Client: The site on my target has a lone histidine, in a loop just past a helix. The protein is a RelE/StbE family type II toxin-antitoxin mRNA interferase toxin from the Parcubacteria group.

Target sequence: MVRPIRRVDTSARFEKEFRRLAKHLQKLAEKKDAVFRADAFHPSLETHKLGGALKDDWAYSVNQQYRVHFYFADDHTVVYVSIGTHEIYK

Starting nanobody: QVQLVESGGGLVQAGDSLRLSCAASGRTSSVVYMGWFRQAPGKERERVASIILDTGLTDYADSVKGRFTISRDNAKRTLYLQMNTLKPEDTAVYYCAAYSFGGNQYWGQGTQVTVSS

Here is the predicted structure of the unmutated complex.
């Protein structure tokens, strides 16, 4: 249940999408990032595996609408792929 | 920059209680998450208890639920871990940790807790 993340890498897509968020969403995403790094499966994140073509990837919630799409590069390293509404992977 | 200083560790008997303290100083306004972690010899460091500072949401490892309580005194910028009904398996070095905006993490020096039968 507890998985401390030592390193987070970001894709160019994630960086672009993050910069386009409203400031309050950027702050909320940064708050969730801090929790995620401490415990990737913290209950407040609702971290879950994605299905279908993305079956090896994961997401966690920033709020009801916004999520971070990521994958594990190893047990303690993740790559953030995208941030946006949950429809970015439907 | 955040500095964390733990205190309150020691040698106690099984069944005893102990309270750990973690004094935080520096630029603590950016801290989002604080927690207690422990590491026994030959084992990986594990999360014991956590608190998300703005909501007060706490979470505990299954092995300590009902026995340990995390709390915070905002005025003193101090994190506490109340440890009741201590068991020999609680023997470890206990660390205070803080995670902040921007992905920075800060750790205390650790305090030894030893529980004898």

Consultant: That histidine is target H42, with both chains numbered sequentially rather than by an antibody scheme. Every structure and binding outcome here is computed, not measured.

Client: Round one swaps F101P in the binder's CDR3. The phenylalanine rests against target E30 and K31.

Consultant: Predicted binding is improved, and this becomes the running best. Proline keeps only E30, and binder V32 loses target A34, so contacts don't explain the gain. A stiffer loop might.

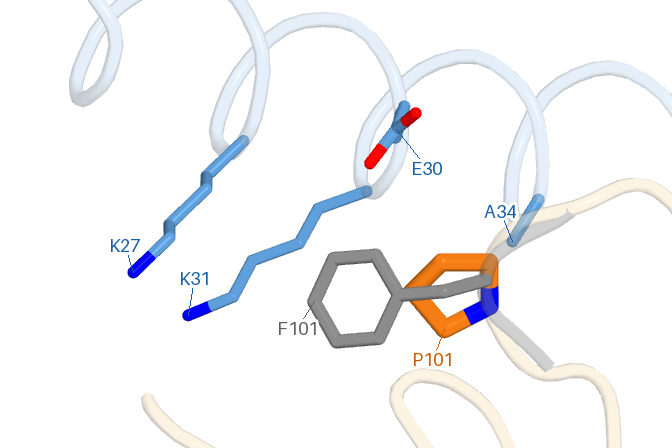
F101P near target K27, E30, K31 and A34, with the old side chain gray, the new one orange and target residues blue. Throughout, dashed lines are the polar contacts of just the one model drawn; the text goes by what most predictions agree on, which may be fewer bonds.

Client: What about P101F/G102E/Q105R? P101 touches target E30, while the other two, also in CDR3, have no steady contact.

Consultant: Predicted affinity is far lower, and no reliable pose emerges. The start accommodates F101, which casts suspicion on the new charges or the lost glycine.

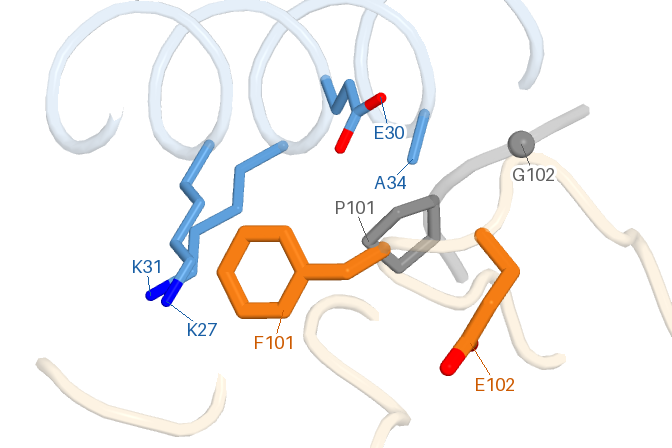
P101F/G102E overlaid on the earlier pose, near target E30 and K31.

Client: And P101N alone, replacing that ring against target E30?

Consultant: Predicted binding is sharply reduced, with no dependable placement. A short polar amide may cover the hydrocarbon part of E30 poorly.

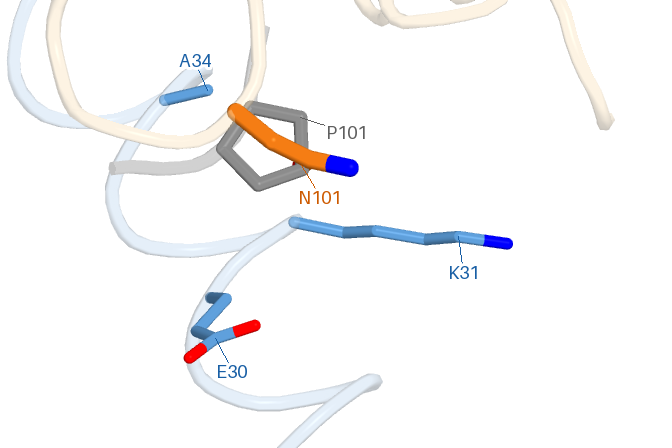
P101N beside target E30, K31 and A34.

Client: Next is V32A/D59N/S100G. V32 in CDR1 meets target K31, D59 in CDR2 lies on target P43 near the like-charged D39, and S100 grazes target A34.

Consultant: Predicted affinity is much lower, and the pose is uncertain. Any relief from removing the charge may be outweighed by a smaller residue 32 and a looser CDR3.

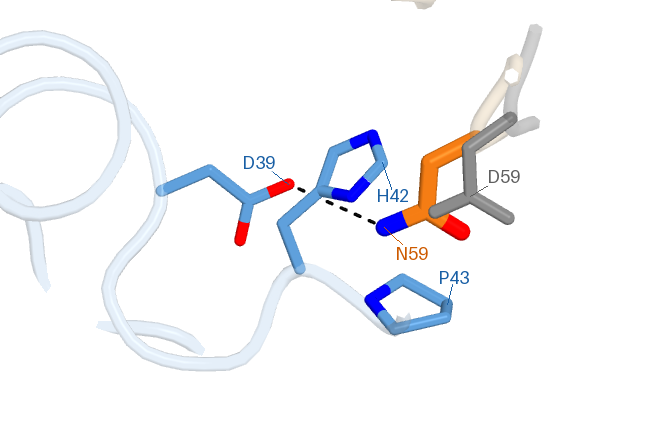
D59N near target D39, H42 and P43.

Client: How about I52Y/D59K/G103D? I52 in CDR2 sits against target V35 and H42, D59 is near target D39, and G103 brushes target D33 and R37.

Consultant: Predicted binding is greatly reduced, leaving no trustworthy pose. Lysine could complement D39, but tyrosine may crowd H42, and aspartate may repel D33.

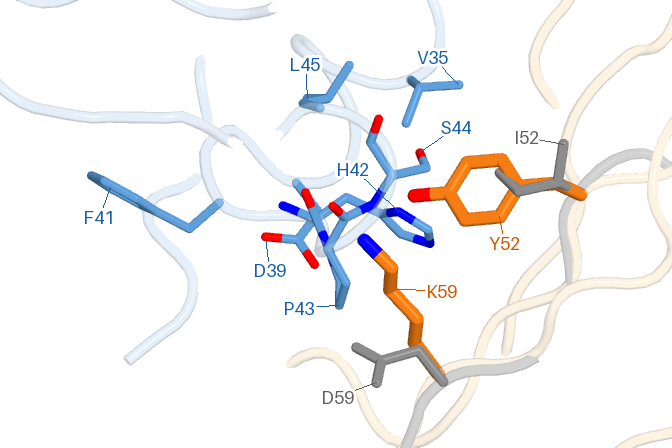
I52Y/D59K overlaid on the earlier pose, near target V35, D39 and H42.

Client: Round six is V32I/L57T/P101R, at residues touching target K31, S44 and E30 respectively.

Consultant: Predicted affinity is far lower, without a settled pose. Arginine might pair with E30, but it also brings positive charge near target K27 and K31. No swap can be singled out.

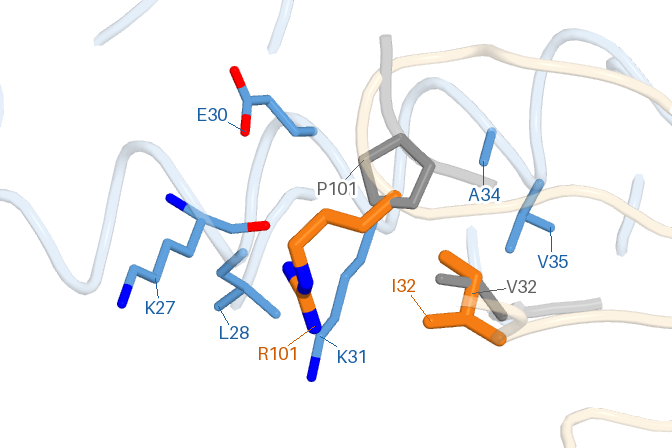
P101R/V32I overlaid on the earlier pose, near target K27, E30 and K31.

Client: What does S50A do? That CDR2 serine only skims target H42.

Consultant: It leaves predicted binding heavily reduced and the placement unresolved. So faint a contact doesn't explain that, though the hydroxyl may support the binder's own structure.

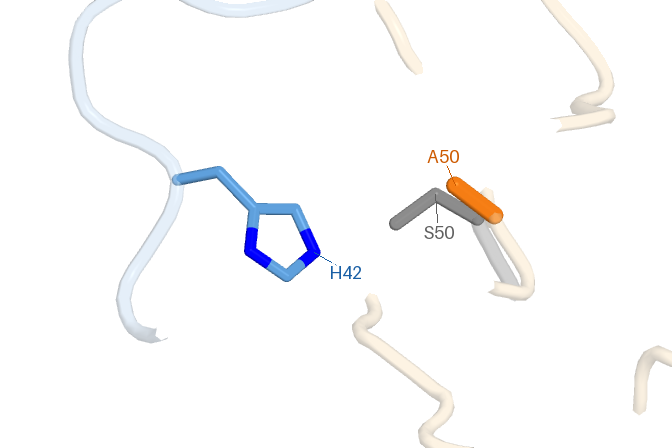
S50A beside target H42.

Client: And Y99V? This CDR3 tyrosine lies across target A34, R37 and A38.

Consultant: Predicted affinity is much lower, with no credible pose. Small alanines leave room for a broad ring against the helix, and valine probably cannot fill it.

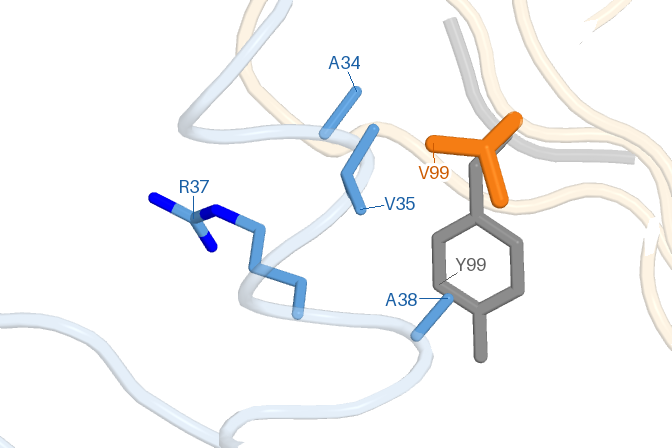
Y99V overlaid on the earlier pose, near target A34, R37 and A38.

Client: Then comes V31I/D59E/P101M. V31 has no steady partner, D59 touches target P43 near D39, and P101 touches target E30.

Consultant: Predicted binding is improved, making this the running best. M101 covers target E30 and K31, while E59 reaches target H42 and P43 without the close approach to D39. I31 stays out of contact. Binder V32 regains target A34, though binder R47 loses its salt bridge to D39. Methionine plausibly suits the long stems of those charged side chains, but the swaps share the credit.

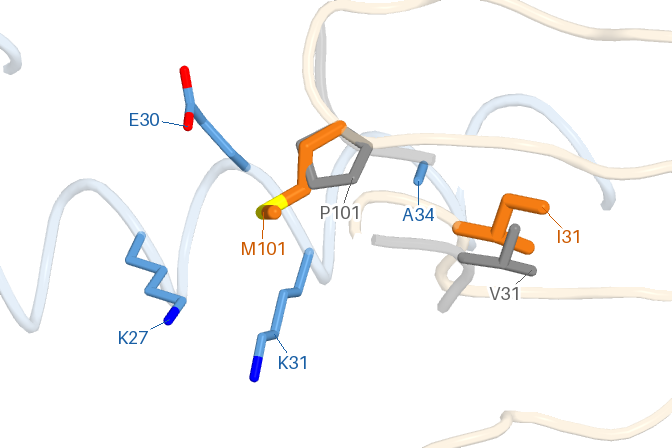
P101M/V31I with target K27, E30, K31 and A34.

Client: From there, D54E/E59D/Y99F? D54 forms a salt bridge with target K31, E59 touches target H42 and P43, and Y99 spans target A34, R37 and A38.

Consultant: Predicted affinity is higher, and the running best takes all three. E54 keeps the bridge, D59 is back near target D39, and F99 adds target P4. Binder F37 also reaches P4, binder Y33 gains target V35, and binder R47 gives up target V2 while recovering its D39 bridge. Dropping the hydroxyl may let the ring nestle against P4, though that swap isn't isolated.

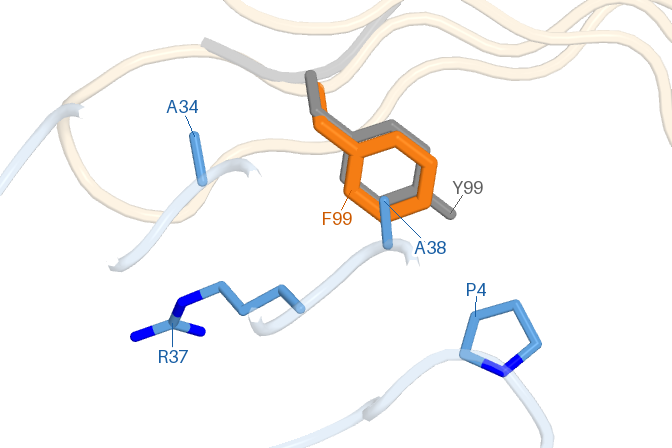
Y99F among target P4, A34, R37 and A38.

Client: What of E54D/T55V/M101F? E54 bridges to target K31, T55 has no steady contact, and M101 now spans target K27, E30 and K31.

Consultant: Predicted binding is strongly reduced, and the pose shifts. D54 still bridges to K31 and V55 grazes it, but F101 misses K27. A rigid ring may follow this surface less well than methionine.

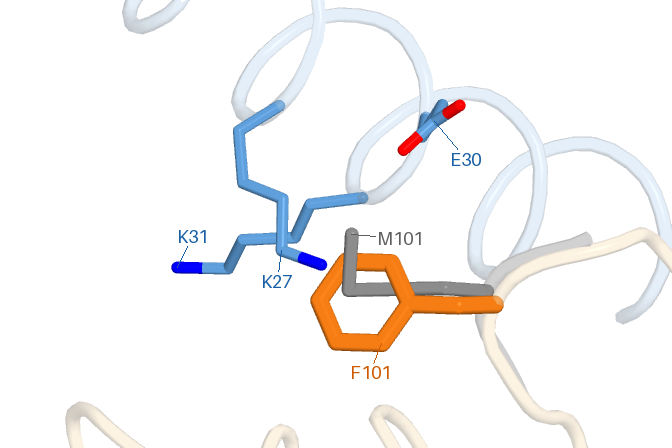
M101F against target K27, E30 and K31.

Client: Round twelve is F99P, replacing the ring on target P4, A34, R37 and A38.

Consultant: Predicted affinity is far lower, and no convincing pose remains. Proline likely cannot span that patch and may bend the start of CDR3.

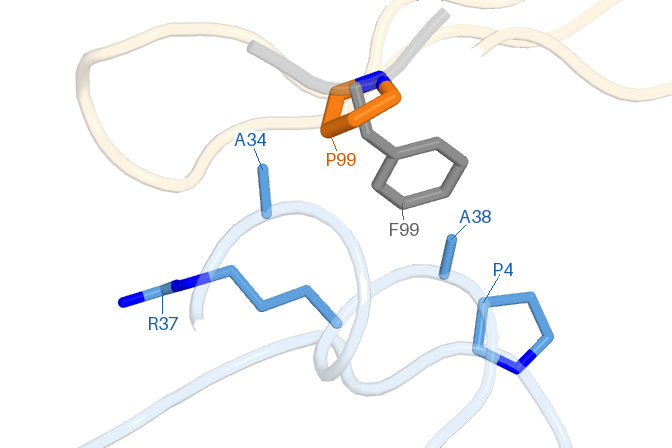
F99P overlaid on the earlier pose, near target P4, A34, R37 and A38.

Client: And I31V/F99Y/M101F? I31 has no steady partner, F99 covers that same patch, and M101 runs along target K27, E30 and K31.

Consultant: Predicted binding is severely reduced, with the placement in doubt. This is the starting sequence except for E54, so that glutamate appears insufficient without the other changes.

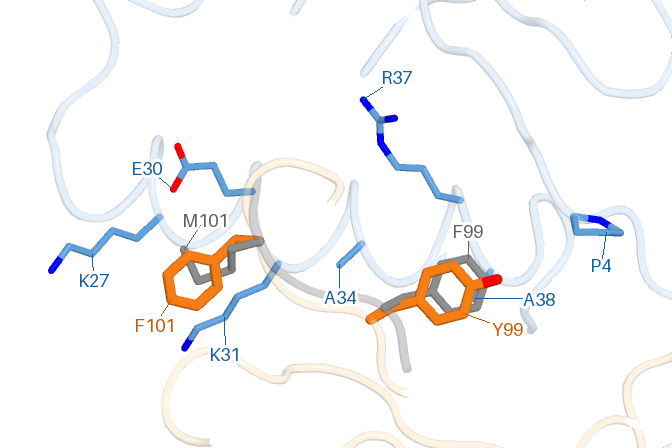
F99Y/M101F near target P4, K27, E30, K31 and R37.

Client: What about G103E, where glycine lightly touches target D33 and R37?

Consultant: Predicted affinity is much lower. E103 forms a salt bridge with R37, but binder Q105 loses its hydrogen bond to the backbone of target I5, and binder W107 leaves target P4. The new pair seems to cost the grip on the target's N-terminal stretch.

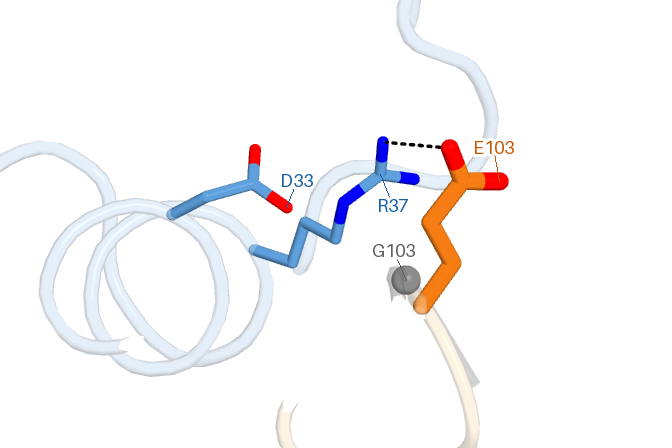
G103E beside target D33 and R37.

Client: Next, V32I/L57I/F99P. V32 touches target K31 and A34, L57 skims target H42 and S44, and F99 links target P4 with the helix.

Consultant: Predicted binding is greatly reduced, with no reliable pose. F99P does that alone, so we learn little about the isoleucines.

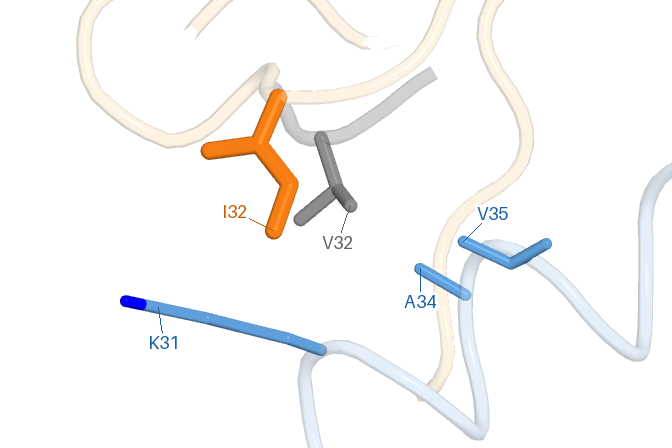
V32I overlaid on the earlier pose, near target K31, A34 and V35.

Client: How does Y33F/L57I/F99Y fare? Y33 rests on target V35 and A38, with L57 and F99 placed as before.

Consultant: Its predicted affinity is far lower. F33 keeps both contacts, I57 has no steady partner, and binder R47 picks up target V2. Y99 holds the helix but misses target P4, as do binder F37 and W107, and binder Q105 loses target I5. Again the N-terminal grip may be the cost, whichever swap is responsible.

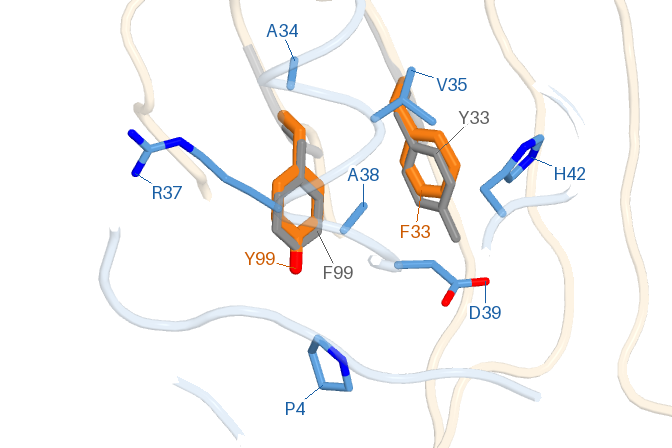
F99Y/Y33F with target P4, V35, R37 and A38.

Client: And F99M/S100M/M101Q? F99 and M101 lie along the target helix, while S100 grazes target A34.

Consultant: Predicted binding is sharply reduced, and the pose is unresolved. Losing the flat ring, enlarging residue 100 and making 101 polar could each contribute.

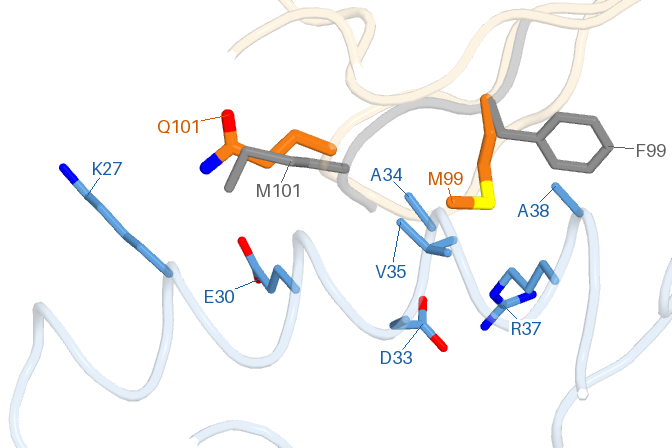
F99M/M101Q overlaid on the earlier pose, near target E30, A34 and R37.

Client: What about S50T/F99Q/S100P? The serines brush target H42 and A34 respectively, and F99 covers target P4, A34, R37 and A38.

Consultant: Predicted affinity is lower, and the binder docks differently. Q99 hydrogen bonds to target R37 and the backbone of target V8, while T50 and P100 have no steady contact. Those bonds apparently don't replace the ring's packing.

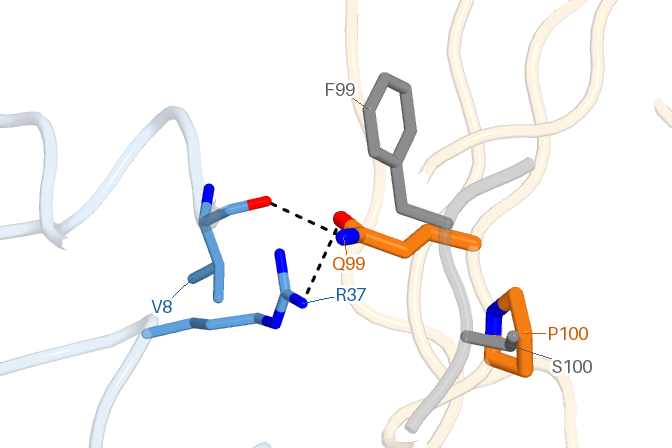
F99Q/S100P near target V8 and R37, with the old binder overlaid on the new pose.

Client: Round nineteen is V32E/I52L/G103N. V32 touches target K31 and A34, I52 touches target V35 and H42, and G103 skims target D33 and R37.

Consultant: Predicted binding is heavily reduced, with no dependable pose. Glutamate may be too buried beside A34, though either other swap could also disturb the fit.

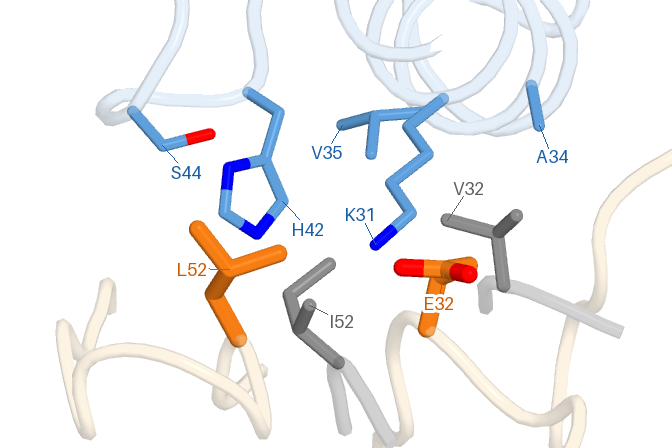
V32E/I52L near target K31, A34, V35 and H42.

Client: Which design comes out best overall?

Consultant: The one from round ten, carrying V31I/D54E/Y99F/F101M relative to the start. Its predicted affinity is far higher, and its interface is modelled with confidence.

Final sequence: QVQLVESGGGLVQAGDSLRLSCAASGRTSSIVYMGWFRQAPGKERERVASIILETGLTDYADSVKGRFTISRDNAKRTLYLQMNTLKPEDTAVYYCAAFSMGGNQYWGQGTQVTVSS

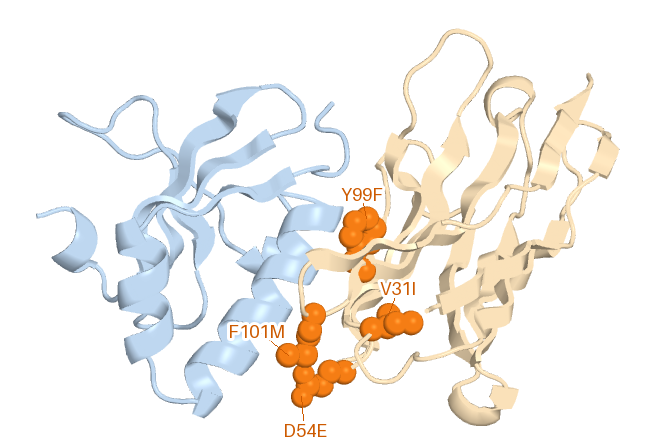
The final complex, target pale blue and binder pale orange, with side chains that differ from the start as orange spheres.

Client: So what does this target want from a binder?

Consultant: The predictions favor nonpolar cover along its helix: an aromatic ring at binder 99, preferably phenylalanine, over target P4, A34, R37 and A38, and flexible methionine at 101 along target K27, E30 and K31. Binder V32, Y33 and I52 extend that cover across target A34, V35, A38 and H42.

They also favor holding the target's N-terminal stretch, with binder F37 and W107 on P4 and binder Q105 bonded to the I5 backbone. Salt bridges join binder E54, R47 and E44 to target K31, D39 and R3 respectively, and binder D59 is tolerated near D39.

They argue against small or nonaromatic residues at binder 99, asparagine at 101, removing the S50 hydroxyl, and replacing G103 to gain a salt bridge at the expense of existing contacts.